# Fitting a nanobody to the helices and strand of an acetyltransferase

One arginine carries the only charge in an otherwise largely hydrophobic binding site. It sits on a strand beside a pair of helices in a GNAT acetyltransferase domain-containing protein from *Prosthecobacter debontii*, the target for a 113-residue nanobody. All structures and outcomes here are computed predictions, with nothing measured in the lab.

The target sequence: MEALECLLEYGFDTLGLHRVIAITSDQNHAAASLFRRLGFRQEAHHIEHRWYKSSWESEFVFALLKREWELRSQKEA

The starting nanobody: QVQLVESGGGLVQPGRSLRLSCAASGYPIRHFNVAWYRQAPGKQRELVASIFILGFTIYADSVKGRFTISRDNGKNTVYLQMNSLKPEDTAVYYCNVFPYDYWGQGTQVTVSS

Computed backbone of the complex, before any changes:
């Protein structure tokens, strides 16, 4: 949680990024839960699109806009 | 104290690929979150990609689908695979361990005809 918040704060607040993309295995439930808690929106689920270690792996793609990051900070206050 | 050394930069033509390496010494890289940043002359530093201890990755929108960050704990190294390179990717690329704020010296990537 803290490291990702630090990266997002630096990227959005200091470096002025507009949008970031987060990618994780759809089996990484901890990462997916973290993204949802931070206000990321799931924009894709790539089903069995990657061959990895003798099986097909699926991935979630999440995104977060700067304005969404700023609105989340207001709601938490 | 961790030391970071970037390598793999060079001059390449548009559309080609390069793989950058960020080799760590002093501590195991598996215990750190690692990011790649880049800075072109006269421009502000820009986040490129990051890989987290928890196993997920973050990308700037400008490199999505072209760049892939990965980690090899056995070699104590984080990689940035850069495909479909464009002239606007020209910059010095730095790796960073955060939140501890350790930086490498940078490696130059130049994409030019």
């Amino acid at each position: 949680m803290e490291a990702l918040e630090c990266l997002l704060e630096y990227g959005f607040d200091t470096l002025g990024l507009h949008r970031v993309i987060a990618i994780t295995s759809d089996q990484n439930h901890a990462a997916a839960s973290l993204f949802r808690r931070l206000g990321f929106r799931q924009e894709a689920h790539h089903i069995e699109h990657r061959w990895y270690k003798s099986s097909w792996e699926s991935e979630f793609v999440f995104a977060l806009l700067k304005r969404e990051w700023e609105l989340r900070s207001q709601k938490e206050a | 104290q961790v030391q970071l050394v970037e390598s793999g930069g060079g001059l390449v033509q548009p559309g080609r690929s390069l793989r950058l390496s960020c080799a760590a010494s002093g501590y195991p890289i598996r215990h750190f979150n690692v990011a790649w940043y880049r800075q072109a002359p006269g421009k502000q530093r820009e986040l490129v990609a990051s890989i987290f201890i928890l196993g997920f990755t973050i990308y700037a929108d400008s490199v999505k689908g072209r760049f892939t960050i990965s980690r090899d704990n056995g070699k104590n190294t984080v990689y940035l695979q850069m495909n479909s390179l464009k002239p606007e990717d020209t910059a010095v690329y730095y790796c960073n361990v955060f939140p501890y704020d350790y930086w490498g010296q940078g490696t130059q990537v130049t994409v030019s005809s």

Numbering runs sequentially along each chain and follows no antibody scheme.

In the starting model, the nanobody's CDR2 does much of the work. Its Thr57 and Tyr59 form backbone hydrogen bonds with the target's strand, while Phe52, Phe56 and Ile58 supply hydrophobic contacts. In the framework, Tyr37, Gln44 and Leu47 lie along the target's first helix, and Asp61 forms a salt bridge with that arginine, Arg19.

Every replacement is in the nanobody. Each variant is compared with the baseline, the leading design so far, and its replacements are carried forward only if it comes out ahead.

## 1. What does Phe56Trp/Thr57Tyr do in CDR2?

Predicted binding is far weaker. In the baseline, Phe56 nestles among the target's Leu4, Thr24, Ala31, Leu34 and Phe35, and Thr57 hydrogen-bonds to the backbone of the target's Ile23. The variant has no reliable pose. Tryptophan may overfill the pocket, or tyrosine may disturb the strand pairing, but this pair cannot separate the two.

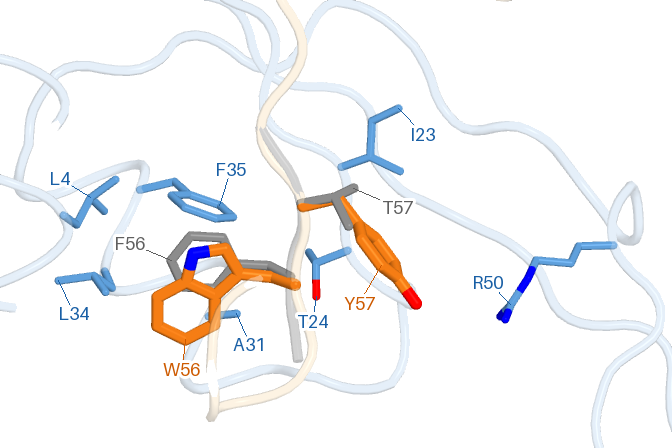
Phe56Trp/Thr57Tyr near the target's Leu4, Ile23, Leu34 and Phe35, with old side chains in gray, new ones in orange and target residues in blue. Each close-up shows one of several predicted models, with close polar atoms joined by dashes; only those that persist from model to model count as bonds in the text.

## 2. How does Phe32Leu fare in CDR1?

Computed binding is essentially unchanged, so Phe32 stays. Neither the ring nor the smaller leucine keeps a contact with the target, which fits a swap between hydrophobic residues away from the interface.

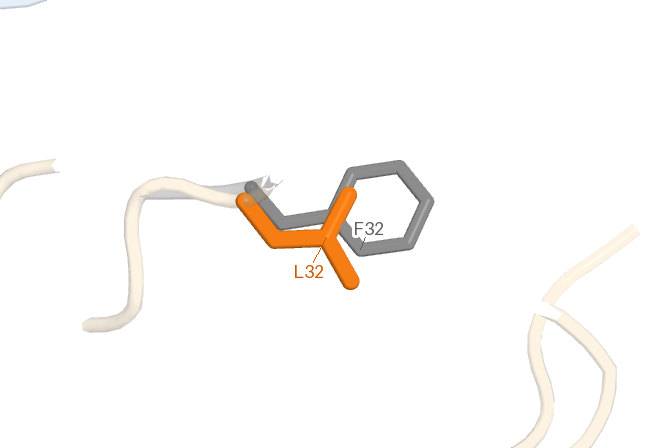
Phe32Leu, with no target residue close enough to be drawn.

## 3. What follows from Ser50Tyr/Gly55Leu?

The variant badly underperforms in silico. Both CDR2 positions start small: Ser50 just grazes the target's Leu7, and Gly55 its Asn28. With larger side chains, the model cannot place the nanobody with confidence. Tyrosine may crowd the helix, and leucine may strain a turn that relies on glycine's flexibility.

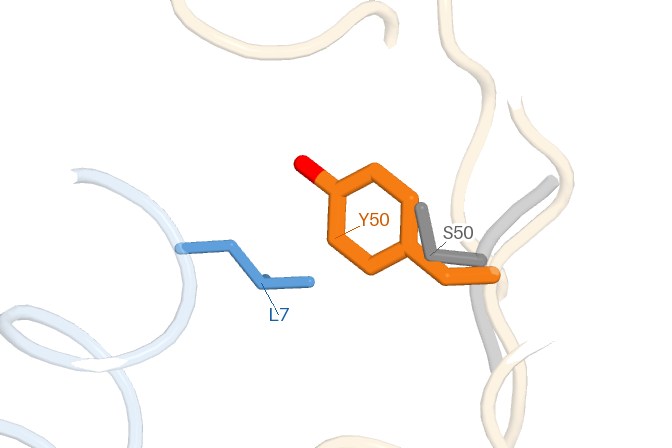
Ser50Tyr beside the target's Leu7.

## 4. What difference does the hydroxyl of Phe52Tyr make?

Predicted affinity decreases sharply. Phe52, in CDR2, rests against the target's Ala3, Leu4 and Leu7, and adding one hydroxyl leaves no convincing complex. A likely reason is that this nonpolar helix face offers neither room nor a hydrogen-bonding partner to make up for the water a buried hydroxyl gives up.

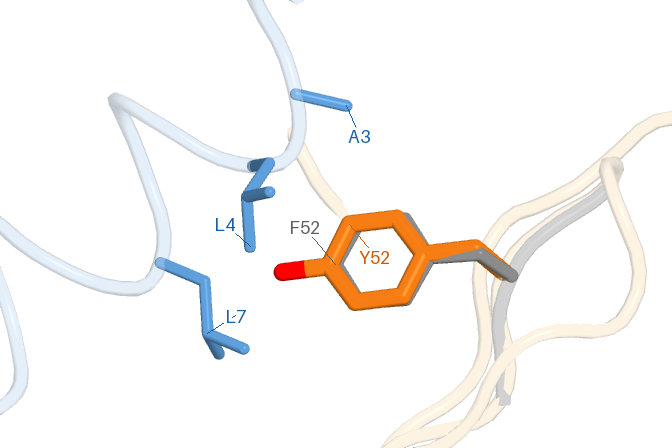
Phe52Tyr laid onto the earlier design's pose, next to the target's Ala3, Leu4 and Leu7.

## 5. How does the aliphatic pair Phe52Leu/Leu54Met compare?

Computed binding goes down steeply, and the pose becomes uncertain. Leucine stays hydrophobic but would cover less of the helix than Phe52 does. Methionine brings a more flexible chain to Leu54, whose backbone hydrogen-bonds to the target's Asn28. Either replacement could be responsible.

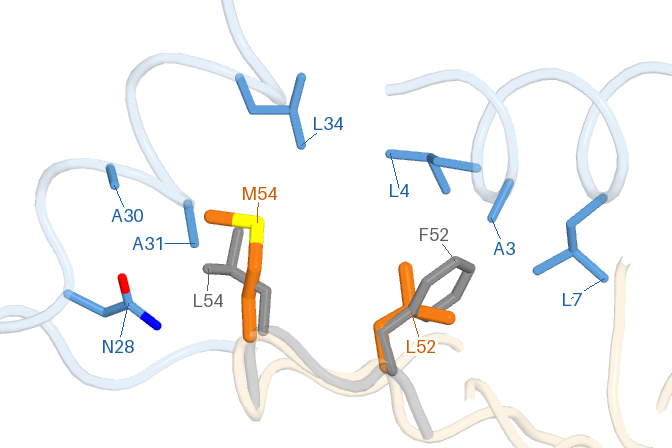
Phe52Leu/Leu54Met near the target's Ala3, Leu4, Leu7, Asn28 and Leu34.

## 6. What comes of moving a charge with His31Asp/Asp101Asn?

This variant outperforms the baseline in silico and takes its place. CDR1 gains a negative charge and CDR3 loses one, but neither position has a lasting contact with the target before or after. The contacts therefore do not explain the gain, and neither replacement can claim it alone.

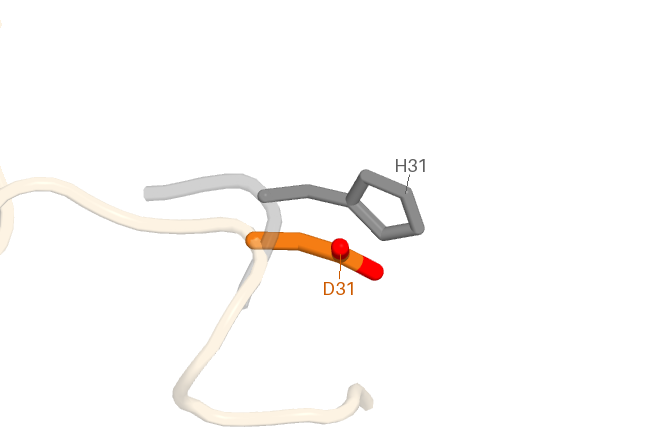
His31Asp, with no target residue within drawing range.

## 7. Does the extra carbon of Val34Ile matter?

The variant ranks about level with the baseline, which keeps Val34. Both residues are hydrophobic and branched next to the backbone, and neither engages the target from this CDR1 position.

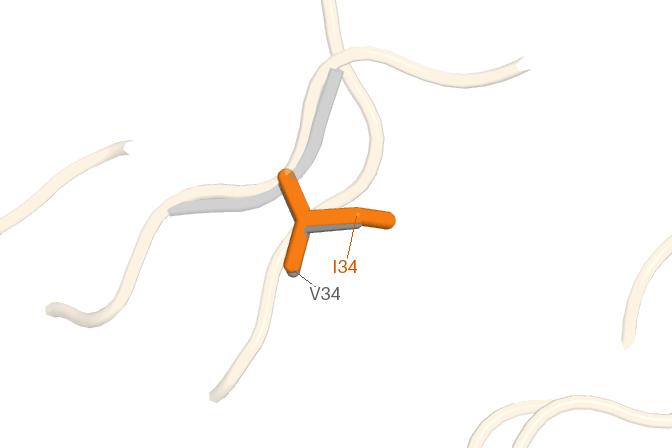
Val34Ile, with no target residue near enough to appear.

## 8. How does CDR2 respond to Leu54Pro/Ile58Pro?

Predicted binding is much weaker. In the current baseline, Leu54 lies against the target's Ala30 and Ala31 as well as bonding to Asn28, and Ile58 contacts the target's Leu4, Leu7 and Ala22. No dependable pose emerges with the prolines. Proline restricts the backbone and lacks an amide hydrogen, so it plausibly distorts a segment that binds through its main chain.

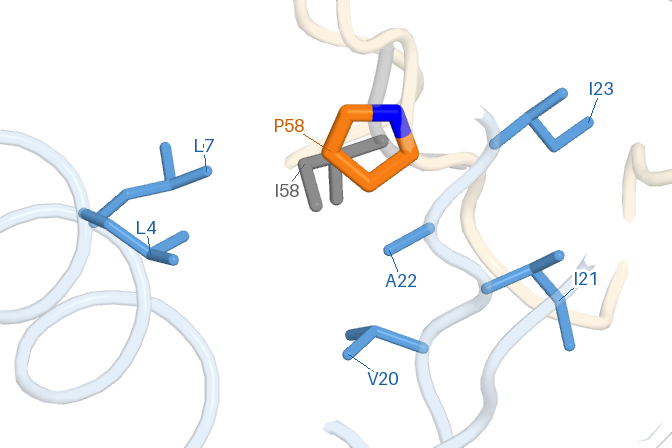
Ile58Pro laid onto the earlier design's pose, with the target's Leu4, Leu7 and Val20 to Ile23.

## 9. What about Ser50Ile/Ile58Leu?

It ranks far worse, with no well-defined complex. Both CDR2 positions face the target's Leu7, Ser50 only just reaching it. Isoleucine adds bulk at 50, while leucine shifts the branch point at 58 and is less inclined to form a strand. Crowding or altered packing could each account for the loss.

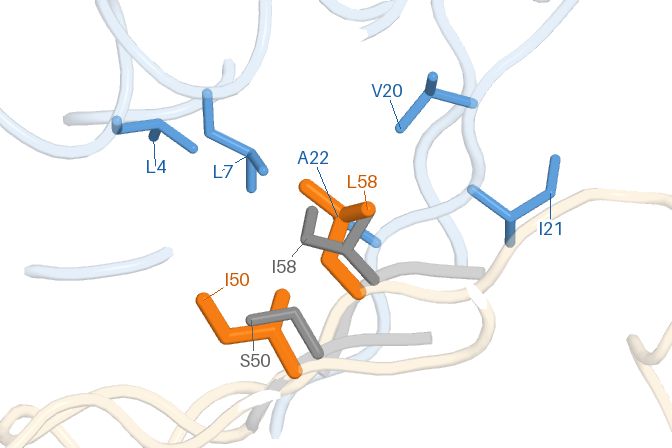
Ser50Ile/Ile58Leu near the target's Leu4, Leu7, Val20 and Ala22.

## 10. What happens when Ser50Gly removes a side chain?

Predicted affinity increases greatly, and Gly50 joins the baseline. Serine's faint contact with the target's Leu7 disappears, and other contacts shift. The nanobody's Asn33 now meets the target's Ala3 and its Ile58 reaches the target's Val20, while its Leu47 loses the target's Leu17.

Removing a polar group from beside a leucine may let the two surfaces settle together more comfortably. That reading also fits the poor showing of the pairs containing tyrosine or isoleucine here.

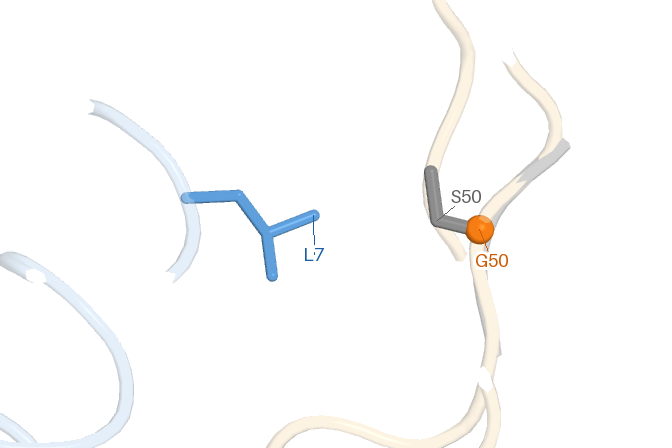
Ser50Gly opposite the target's Leu7.

## 11. What is the effect of Tyr59Ile/Phe98Gln?

Computed binding goes down a long way. Tyr59 pairs its backbone with the target's Ile21 and leans on Ile23, while Phe98 in CDR3 covers the target's Ala3 and Leu7. The variant, which finds no reliable pose, removes both rings. Isoleucine offers less flat surface, and polar glutamine seems ill matched to the helix face, though their separate costs are unknown.

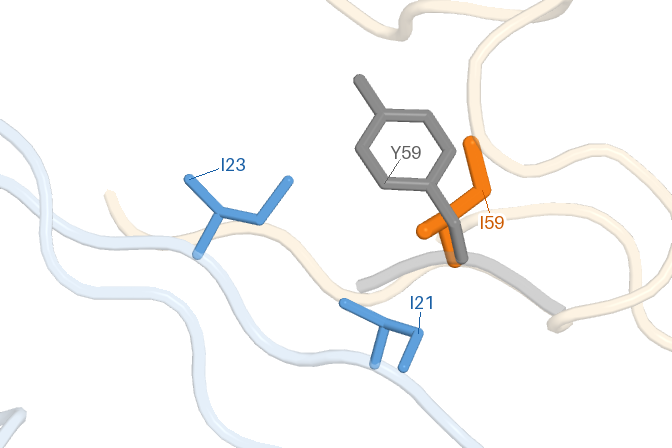
Tyr59Ile alongside the target's Ile21 and Ile23.

## 12. How does Phe56Trp behave on its own?

Predicted binding is far weaker, and the model settles on no clear arrangement. With Thr57 intact, the loss belongs to tryptophan. The pocket lined by the target's Leu4, Thr24, Ala31, Leu34 and Phe35 apparently suits phenylalanine's single ring and cannot accommodate a wider one.

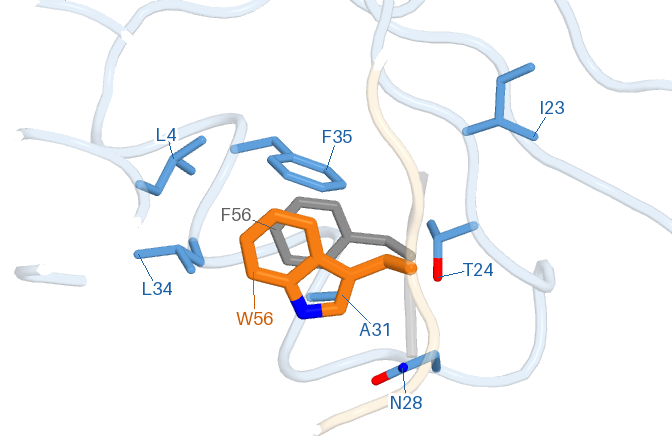
Phe56Trp among the target's Leu4, Thr24, Ala31, Leu34 and Phe35.

## 13. Where does Leu54Phe/Tyr59Leu land?

It underperforms in silico by a wide margin. A ring arrives where Leu54 meets the target's Ala30 and Ala31, and another leaves where Tyr59 meets the target's Ile23. Without a trustworthy pose, too much bulk at one spot and too little coverage at the other are both possible explanations.

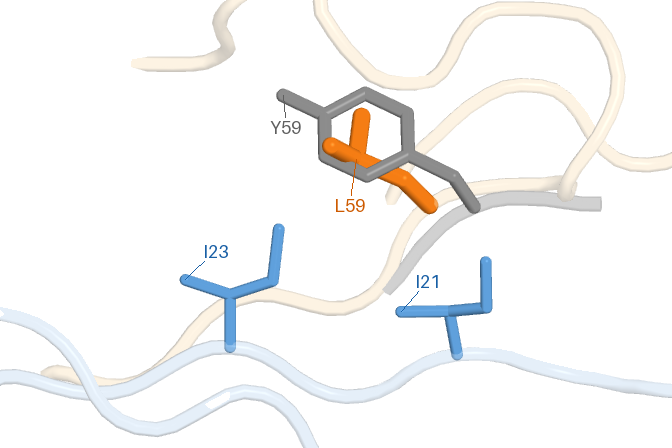
Tyr59Leu next to the target's Ile21 and Ile23.

## 14. What does Leu54His change?

Predicted affinity decreases substantially. His54 keeps the backbone hydrogen bond to the target's Asn28 but loses leucine's packing against Ala30 and Ala31. The nanobody's Asn33 also lets go of the target's Ala3. The backbone bond is evidently not enough, and a polar ring seems a poor partner for alanine methyl groups.

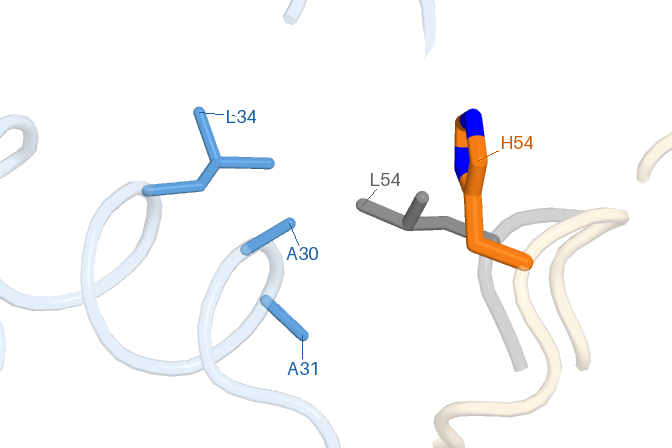
Leu54His near the target's Ala30, Ala31 and Leu34.

## 15. How do Val34Ile/Tyr100Arg work together?

Computed binding goes up, and both replacements enter the baseline. Neither position, in CDR1 and CDR3 respectively, holds a contact with the target before or after, so the cause is not visible at the interface. Val34Ile alone was neutral, which hints at Arg100, but that was on an earlier baseline and the arginine is not tested separately.

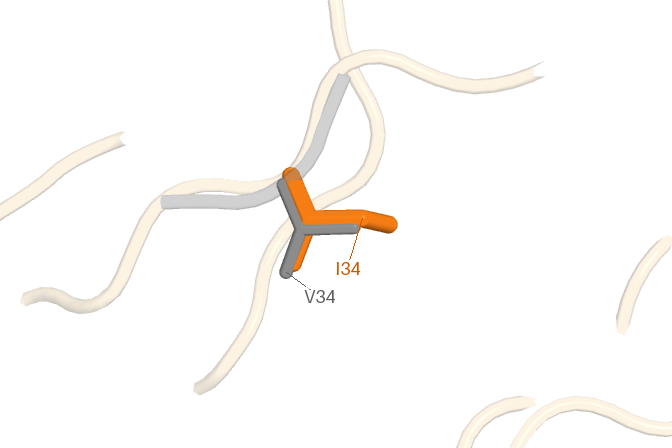
Val34Ile, with no target residue close enough to show.

## 16. What do the conservative swaps Ile29Val/Leu54Ile bring?

The variant ranks worse. Position 29, in CDR1, stays clear of the target with either residue. Ile54 preserves the backbone bond to the target's Asn28 and the contact with Ala31, but no longer covers Ala30. Isoleucine's earlier branch point may fit this spot less well, although Val29 could also contribute.

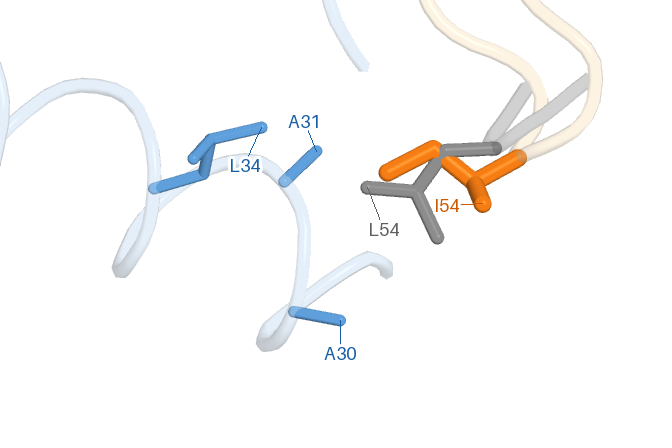
Leu54Ile facing the target's Ala30, Ala31 and Leu34.

## 17. How does Leu54Phe/Pro99Leu turn out?

Predicted binding is much weaker, and the nanobody has no convincing placement. In the baseline, Pro99 of CDR3 sits against the target's Ala3 and Cys6, and leucine would both enlarge that side chain and loosen the loop. Phe54 may also be too bulky for the target's Ala30 and Ala31, but both variants containing it carry a second replacement.

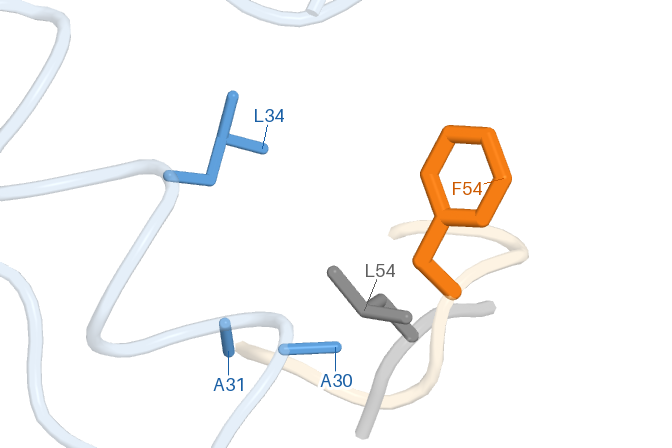
Leu54Phe beside the target's Ala30, Ala31 and Leu34.

## 18. What does a charge do in Leu54Asp?

Computed binding goes down sharply. Asp54 only brushes the target's Asn28 and Ala31, losing both leucine's packing and the backbone hydrogen bond. Farther away, the nanobody's Arg45 loses contact with the target's Leu15. A short, charged side chain probably prefers water to this nonpolar patch.

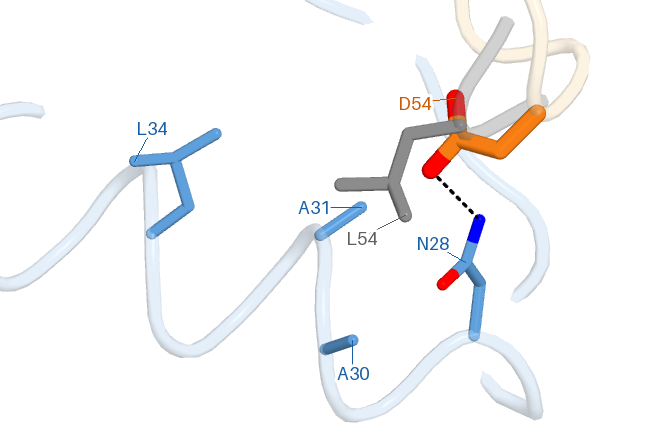
Leu54Asp near the target's Asn28, Ala30, Ala31 and Leu34.

## 19. What is the result of Ile29Val/Asn101Asp?

Predicted affinity holds roughly steady, and the baseline stands. Neither position contacts the target in either form. Unless the two effects cancel, this suggests that Ile54 caused the loss in variant 16, and that Asn101, here reverted to aspartate, matters little in this background.

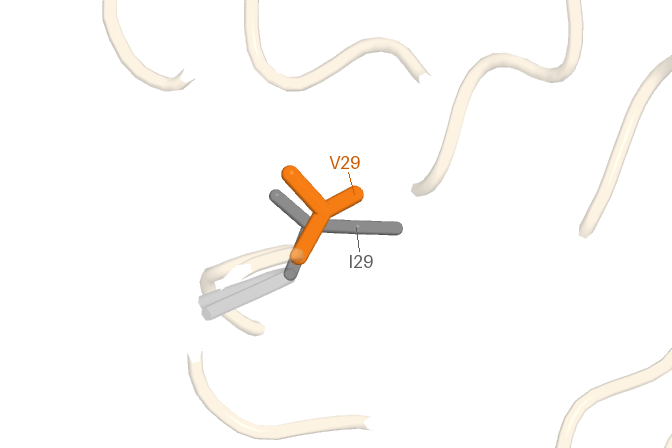
Ile29Val, with no target residue in drawing range.

## The resulting nanobody

The best design overall is variant 15, which carries His31Asp/Val34Ile/Ser50Gly/Tyr100Arg/Asp101Asn. It ranks far better than the starting nanobody, and its interface is predicted with confidence. None of the five new residues holds a steady contact with the target, so their effects appear to be indirect.

The final sequence: QVQLVESGGGLVQPGRSLRLSCAASGYPIRDFNIAWYRQAPGKQRELVAGIFILGFTIYADSVKGRFTISRDNGKNTVYLQMNSLKPEDTAVYYCNVFPRNYWGQGTQVTVSS

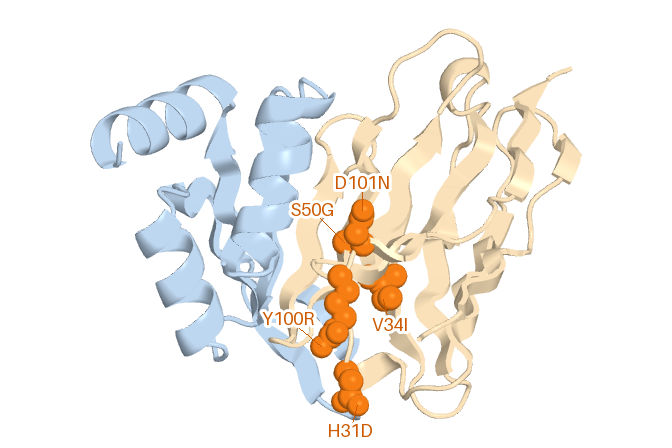
The whole final complex, with the target in pale blue, the nanobody in pale orange and side chains that differ from the start as orange spheres.

## What this target wants from a binder

The predictions favor a CDR2 with closely fitted hydrophobic side chains. Phe56 fills the pocket around the target's Leu4, Leu34 and Phe35, Phe52 covers its Ala3 and Leu4, and Leu54 lies on its Ala30 and Ala31. Glycine is favored at position 50, apparently because it leaves room beside the target's Leu7.

The modelled interface also rests on backbone pairing of the nanobody's Thr57 and Tyr59 with the target's Ile23 and Ile21, with Ile58 packed between helix and strand. Phe98 and Pro99 add nonpolar cover on the first helix. These positions were changed only in pairs, so their individual needs are less certain. The framework contacts are untested, including Tyr37 and Trp103 on the target's Tyr10 and the salt bridge from Asp61 to the target's Arg19.

The predictions argue against a larger ring at 56, a hydroxyl at 52, and histidine or aspartate at 54. More tentatively, they disfavor bulk at 50 and proline in CDR2. They favor keeping the hydrophobic anchors as they are and adjusting the residues around them.